Scientist: The target is ureidoglycolate lyase from Kazachstania.

Target sequence: MQLVAEYISKESFLPYGWVISPDDEIGQLSKENKPFFRNANQGSAIKISAVSDVQNTSTELVPNLNIFRCFTKGIITSNSELVIDVPALEKHPNSSQTFIPVGVKSIDISHIVVTALPHQLKSNEPDLNTLKAFICRGNQSVTYGKGIWHAPMIAVAMDKNRSYVDFTVLIYEVNDSEHPELNCVEQYYKDPHKILVSKNGGL

Starting minibinder: MELEYTDDVEENVERVYELMEEYIAEGSEVLRDSDDRDLLRRAMAYVAYHATAEQRARARELLDRFGGYQRYINALRAALR

Co-folded model of the target and the binder:
């Protein structure tokens, strides 16, 4: 399929999971004309609770914090589209998975999230009619809901000085490095999905 | 509770409405349970992608009858388009 990536929002992503973003949450509170208080740590912090669910439906899985160093797939420039091939989608049937970018400025484009809902009638297939691509900034972590199909994380650069984006990743999984297939279901496409990315979010 | 979908979209959507009516009847604290939140989210995703505009409008009306978790409900409502 060919898709145009759009900037992620909590509302547009909710069918697939959650967006965790301090700037988005603080900005939303300001627009709602709600005062926010330093409500934590005796006034030295603001706590915004329950911004994401974290899911595990299997007694065989344990929580892990992992590091992913994702090498950039290209550079986004002001006047051109970046085309990214997505030859595979994967899911984690019993666990959510959270990706937290590290070391990217809050306003900089950092990563592209490609997701689909599970097919309601065909086992272990994504519903490609729901396939979407999202542009994420360095201040926007995502949680994929359990069983949500997604591309392997895609890092992008805004200039050639960035060759990777690091992520802290939370997932419930089986700790068996010799059998990684126990944690993941994959689908491969001979004709890769193509994601068109521009700084204007396809406007 | 789980919803098992078939190829009959009308029947599936009616089962989603029945779930939502049950949750509304349970009251404002039903979405404190993360399994109930997840089931509602998955049901709204189904309606968003498979239902008619009229069916989505009815789902939005039902969401307006939930008494708690308004930020979550508002996000689901927006996701229905």
């Amino acid at each position: 399929m060919q898709l145009v990536a759009e900037y992620i929002s909590k509302e547009s992503f909710l069918p697939y999971g959650w967006v965790i973003s301090p700037d988005d949450e603080i900005g939303q509170l300001s627009k709602e004309n709600k005062p926010f208080f330093r409500n934590a740590n005796q006034g030295s912090a603001i706590k915004i609770s329950a911004v994401s669910d974290v899911q595990n439906t299997s007694t065989e899985l344990v929580p892990n914090l992992n590091i992913f160093r994702c090498f950039t797939k290209g550079i986004i420039t002001s006047n051109s589209e970046l085309v990214i091939d997505v030859p595979a989608l994967e899911k984690h049937p019993n666990s959510s998975q959270t990706f937290i970018p590290v070391g990217v400025k809050s306003i900089d484009i950092s990563h592209i999230v490609v997701t689909a809902l599970p097919h309601q009638l065909k086992s272990n297939e994504p519903d490609l009619n729901t396939l979407k691509a999202f542009i994420c900034r360095g201040n926007q972590s995502v949680t994929y809901g359990k069983g949500i199909w997604h591309a392997p994380m895609i890092a992008v650069a805004m200039d050639k000085n960035r060759s990777y984006v690091d992520f802290t990743v939370l997932i419930y999984e089986v700790n068996d490095s010799e059998h990684p297939e126990l944690n993941c279901v994959e689908q491969y496409y001979k004709d890769p999905h193509k994601i068109l990315v521009s700084k204007n979010g396809g406007l | 509770m789980e919803l098992e979908y078939t190829d009959d979209v009308e029947e599936n959507v009616e089962r989603v409405y029945e779930l939502m009516e049950e949750y509304i009847a349970e009251g404002s604290e039903v979405l404190r349970d993360s399994d109930d939140r997840d089931l509602l989210r998955r049901a709204m995703a189904y309606v968003a992608y498979h239902a008619t505009a009229e069916q989505r409008a009815r789902a939005r009306e039902l969401l307006d009858r939930f008494g708690g978790y308004q930020r979550y409900i508002n996000a689901l409502r927006a996701a229905l388009r």

Every structure and binding outcome discussed here is computed rather than measured.

Consider swapping binder Ala75 to Leu. Does it raise, lower or preserve predicted binding?

Colleague: It raises it greatly. Ala75, in helix 4, only grazes target Glu11 and Leu14. Leucine rests against both and reaches target Lys10, while binder Tyr49 and Ala79 gain packing against target Tyr16 and Leu14, respectively. The larger hydrophobic side chain probably fills space that alanine leaves empty. This candidate becomes the parent, the design that further swaps build on.

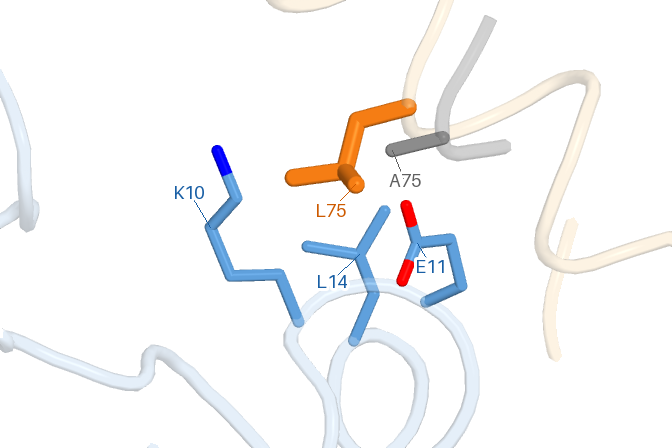
Ala75 to Leu near target Lys10, Glu11 and Leu14, with the old side chain gray, the new one orange and target residues blue. Only one of the repeated predictions is pictured each time, with dashes for its possible hydrogen bonds; some don't hold up in repeat predictions, and the text doesn't count them.

Scientist: Can you tell me whether Leu76 to Val improves affinity?

Colleague: No, predicted affinity is about steady. Either side chain in this helix 4 position meets target Leu14, so the shorter one seems sufficient, despite some lost packing at binder Ala45 and Tyr49. The parent keeps Leu76.

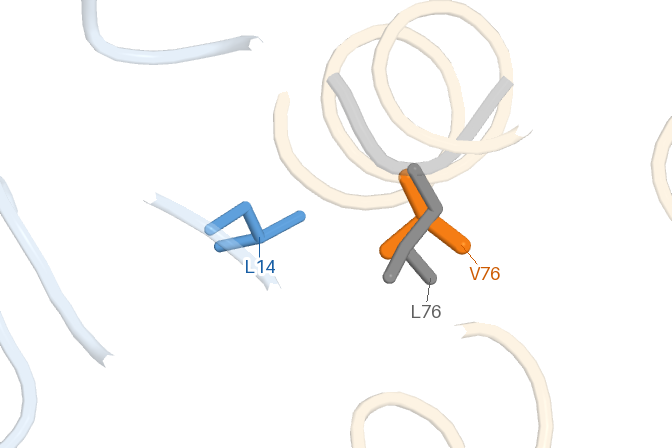
Leu76 to Val beside target Leu14.

Scientist: Weaker or stronger: the binder with Tyr49 to Phe and Ala79 to Met?

Colleague: Stronger, in the prediction. In helix 2, Phe49 gives up tyrosine's hydrogen bond and packing with target Tyr16 but stays against Pro15, Leu117 and Thr130. In helix 4, Met79 keeps alanine's contact with target Leu14 and adds Pro15. Both plausibly suit this largely nonpolar surface, though neither can be credited alone. Both carry forward.

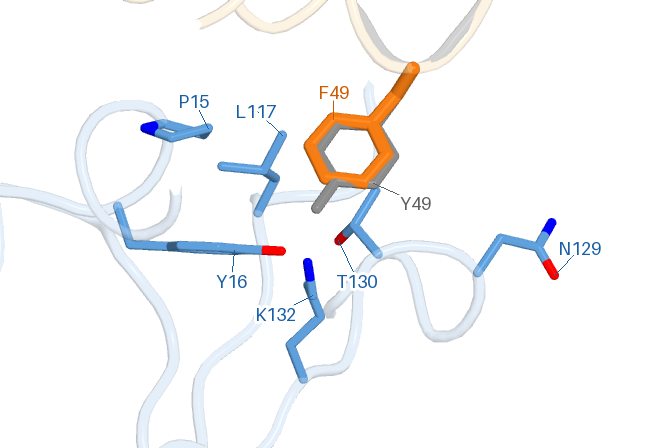
Tyr49 to Phe among target Pro15, Tyr16, Leu117 and Thr130.

Scientist: What would you expect from Asp35 to His?

Colleague: Expect roughly unchanged binding. Asp35, in helix 2, only brushes target Thr57, and histidine finds no lasting partner, so little seems to be at stake. The parent stays.

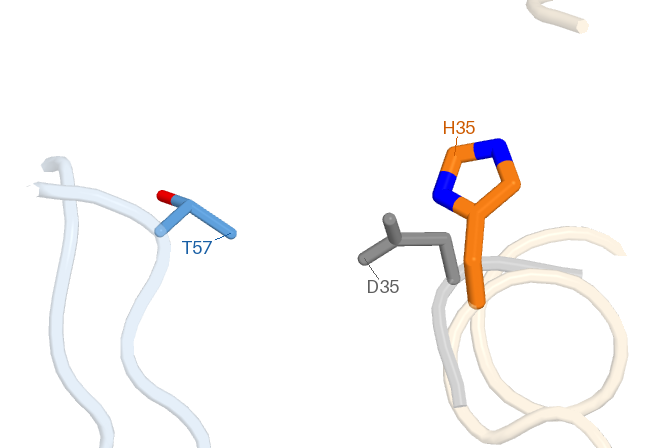
Asp35 to His near target Thr57.

Scientist: Consider Phe49 to Leu. Does binding rise, fall or hold?

Colleague: It is predicted to fall sharply. Leucine keeps target Thr130 but loses Pro15 and Leu117. It is hydrophobic too, but apparently cannot span the patch as a broad ring does. Phe49 stays.

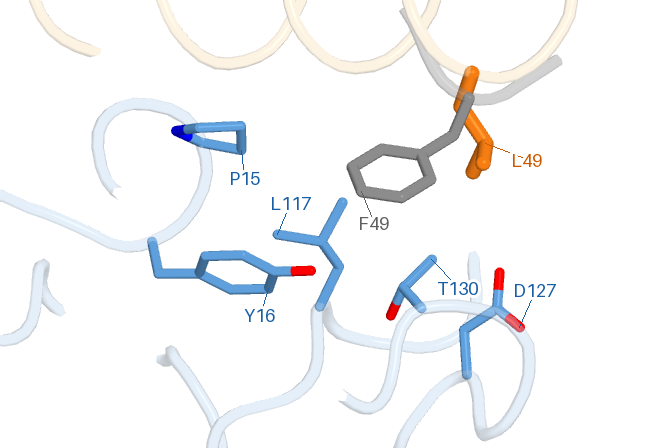
Phe49 to Leu with target Pro15, Leu117 and Thr130.

Scientist: Does Phe49 to His improve affinity?

Colleague: No, modelled affinity drops steeply. Histidine touches target Pro15, Leu117 and Thr130 just as phenylalanine does, so the contacts don't explain it. Perhaps this patch prefers the larger, more hydrophobic ring that phenylalanine and tyrosine share. The parent is unchanged.

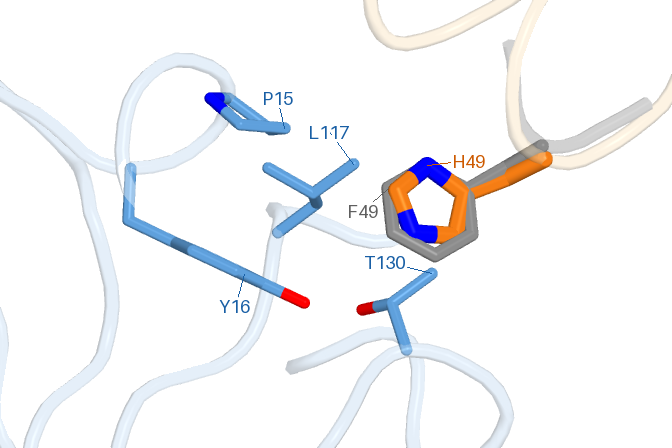
Phe49 to His with target Pro15, Tyr16, Leu117 and Thr130.

Scientist: Weaker or stronger with Asp38 to Ala?

Colleague: Much weaker, as computed. Asp38, in helix 2, forms a salt bridge with target Lys146 and a hydrogen bond to Gln55. Alanine can make neither and hardly reaches Gln55. Binder Arg41 also slips off target Trp18. A new hydrogen bond from binder His50 to target Asp127 apparently cannot compensate, and the parent keeps Asp38.

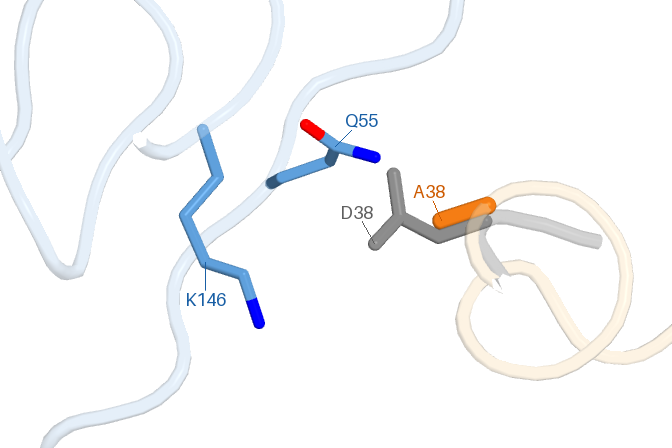
Asp38 to Ala opposite target Gln55 and Lys146.

Scientist: What would you expect if Asp38 went to Gln?

Colleague: Expect much weaker binding. Glutamine preserves the hydrogen bond to target Gln55, and binder His50 again bonds to target Asp127, but the salt bridge is gone. Together with alanine, this suggests that the negative charge facing target Lys146 is what matters. Asp38 stays.

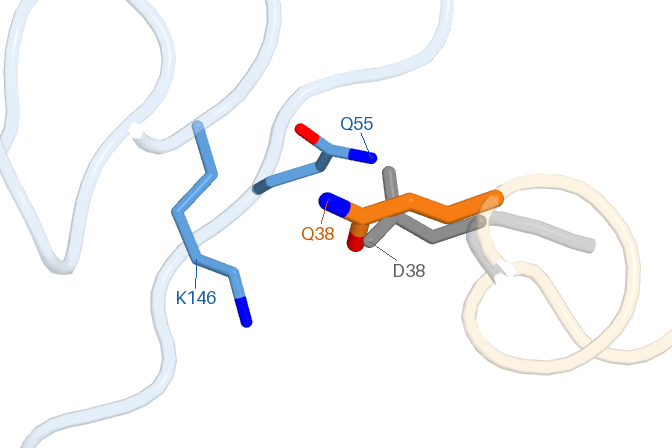
Asp38 to Gln opposite target Gln55 and Lys146.

Scientist: Consider Arg41 to Glu together with Leu76 to Val. Do they raise, lower or preserve binding?

Colleague: They lower predicted binding severely. In the parent, Arg41 in helix 2 hydrogen-bonds to the backbone of target Leu14 and Pro15 and lies against Leu14 and Trp18. Binder Leu76 also touches target Leu14. This candidate cannot be placed reliably on the target, so its contacts are unknown, and it is dropped. Valine's earlier neutrality casts suspicion on Glu41, though this pair doesn't isolate it.

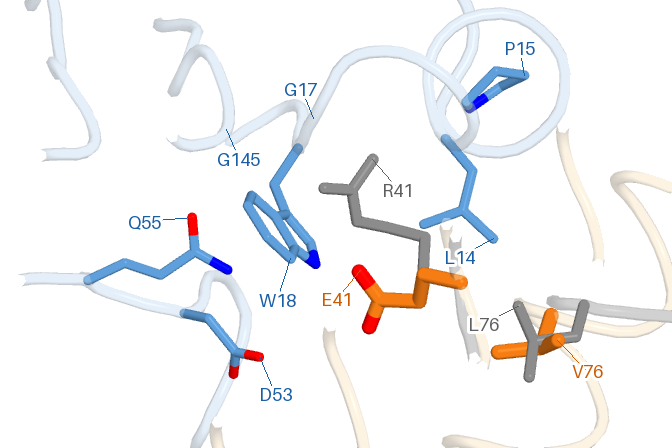
The candidate with Arg41 to Glu and Leu76 to Val, laid onto the parent's pose near target Leu14, Pro15 and Trp18.

Scientist: Can you say whether Asp7 to Trp improves affinity?

Colleague: No, computed affinity drops a long way. Asp7 sits in a binder loop, just skimming target Leu121, and tryptophan makes no stable contact. Elsewhere, binder Phe49 gains target Lys132 and binder His50 bonds to target Asp127, so the contacts leave the loss unexplained. The parent keeps Asp7.

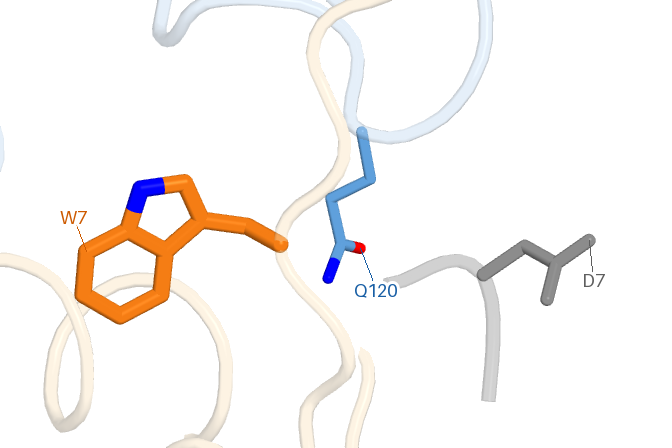
Asp7 to Trp near target Gln120, with the parent laid onto the new pose.

Scientist: Weaker or stronger: Arg41 to Glu alone?

Colleague: Far weaker by prediction, again with no trustworthy placement, so this swap is damaging without any change at binder Leu76. Arginine can donate hydrogen bonds to the backbone carbonyls of target Leu14 and Pro15. Glutamate is shorter, negative and unable to donate them, which probably removes an anchor. Arg41 stays.

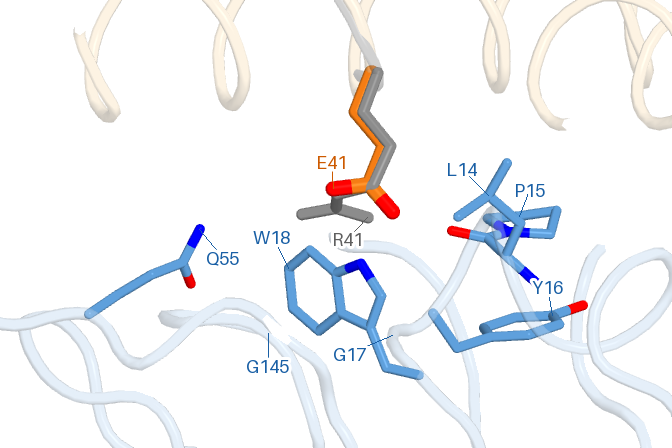
Arg41 to Glu, laid onto the parent's pose beside target Leu14, Pro15 and Trp18.

Scientist: What should I expect from Arg71 to Lys?

Colleague: Expect about the same binding. Arg71, in helix 4, forms a salt bridge with target Glu25 but also sits near the positive target Lys10. Lysine holds no steady contact, so losing an attraction and a repulsion may roughly cancel. The parent keeps Arg71.

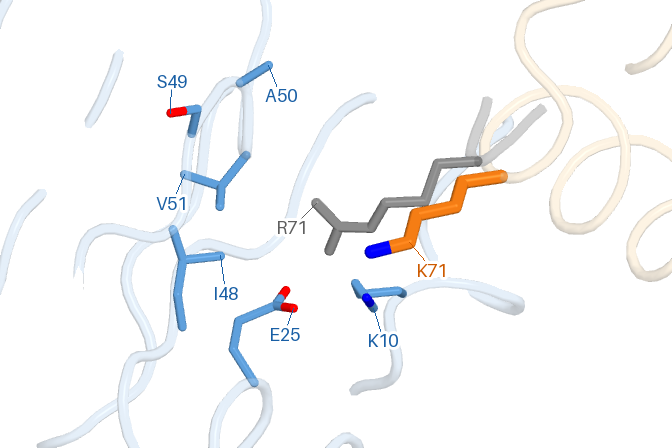
Arg71 to Lys with target Lys10 and Glu25.

Scientist: Consider Arg41 to Met with Ala78 to Asn. Does binding rise, fall or hold?

Colleague: It falls heavily in the prediction. Met41 still touches target Leu14 but loses Trp18 and the backbone hydrogen bonds. In helix 4, Asn78 loses alanine's contact with target Glu11, and binder Leu76 leaves target Leu14, although binder Arg42 gains a bond to the backbone of target Lys146. This fits a need for arginine at 41, but either swap could contribute. Neither is kept.

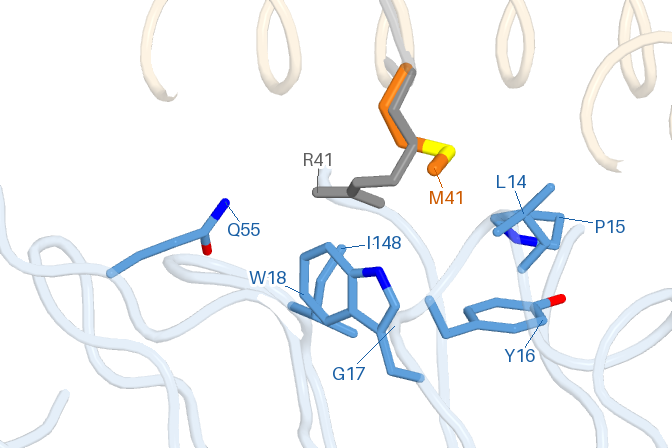
Arg41 to Met near target Leu14, Pro15 and Trp18.

Scientist: Does Ala45 to Lys improve affinity?

Colleague: No, predicted affinity drops sharply. Ala45, in helix 2, nestles against target Pro15, and with lysine no dependable bound arrangement emerges. A long, charged side chain probably cannot fit this close, nonpolar spot. Ala45 stays.

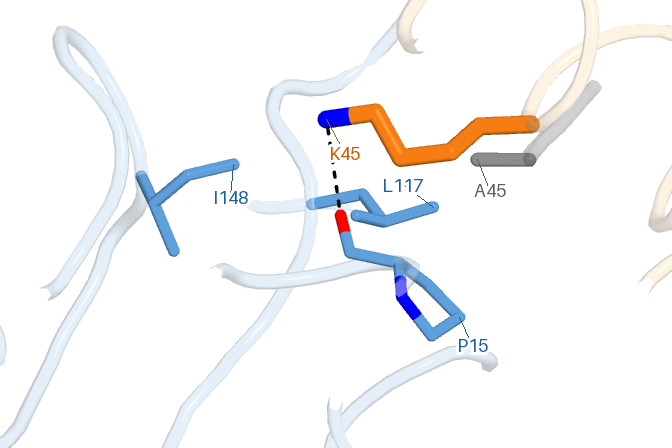
Ala45 to Lys among target Pro15, Leu117 and Ile148.

Scientist: Weaker or stronger: the binder with His50 to Tyr?

Colleague: Stronger, as modelled. His50, in helix 2, scarcely reaches target Asp127, whereas tyrosine hydrogen-bonds to both Asp127 and Asn129. Its greater length probably brings a hydroxyl within range of these polar side chains. Next door, binder Phe49 gains packing against target Lys132. This swap is kept.

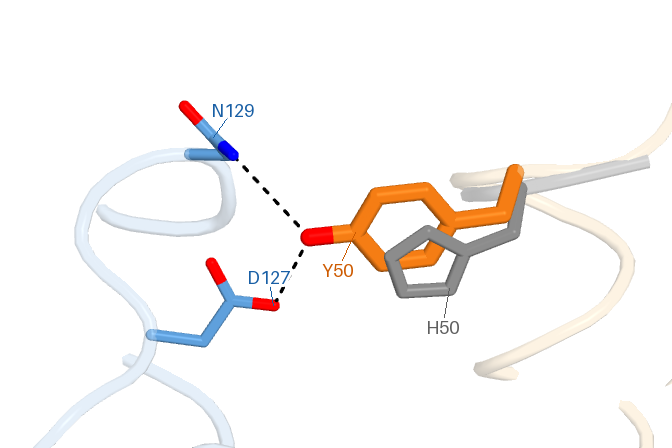
His50 to Tyr with target Asp127 and Asn129.

Scientist: Which design is best overall?

Colleague: That candidate, which combines Ala75 to Leu, Tyr49 to Phe, Ala79 to Met and His50 to Tyr. It is predicted to bind far better than the starting design, and its interface is modelled with confidence.

Final sequence: MELEYTDDVEENVERVYELMEEYIAEGSEVLRDSDDRDLLRRAMAYVAFYATAEQRARARELLDRFGGYQRYINLLRAMLR

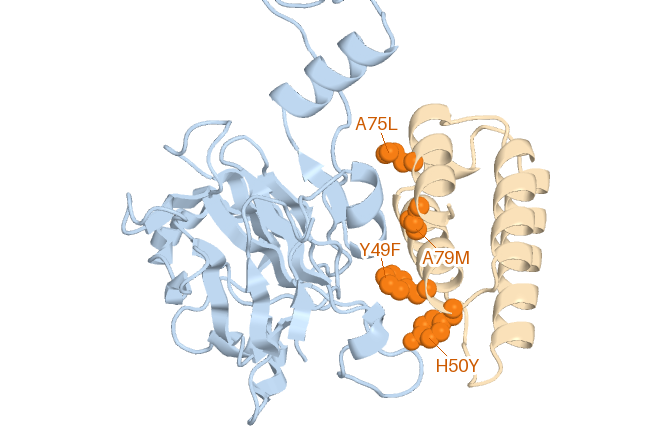
The final complex, with the target pale blue, the binder pale orange and side chains that differ from the start as orange spheres.

Scientist: So what does this target want from a binder?

Colleague: On binder helix 2, the predictions favor a negative Asp38 facing target Lys146, Arg41 bonding to the target backbone at Leu14 and Pro15, and a small Ala45. They also favor a large aromatic ring at binder position 49 over target Pro15, Leu117 and Thr130, and Tyr50 reaching target Asp127 and Asn129.

On helix 4, they favor hydrophobic cover for target Lys10, Glu11, Leu14 and Pro15. Binder Leu75 has the clearest support, valine serves about as well as leucine at 76, and Met79 is supported only together with Phe49.

In the binder, they argue against neutralizing Asp38, reversing the charge at 41, or placing lysine at 45, leucine or histidine at 49, or tryptophan at 7. Histidine at 35 and lysine at 71 make little predicted difference.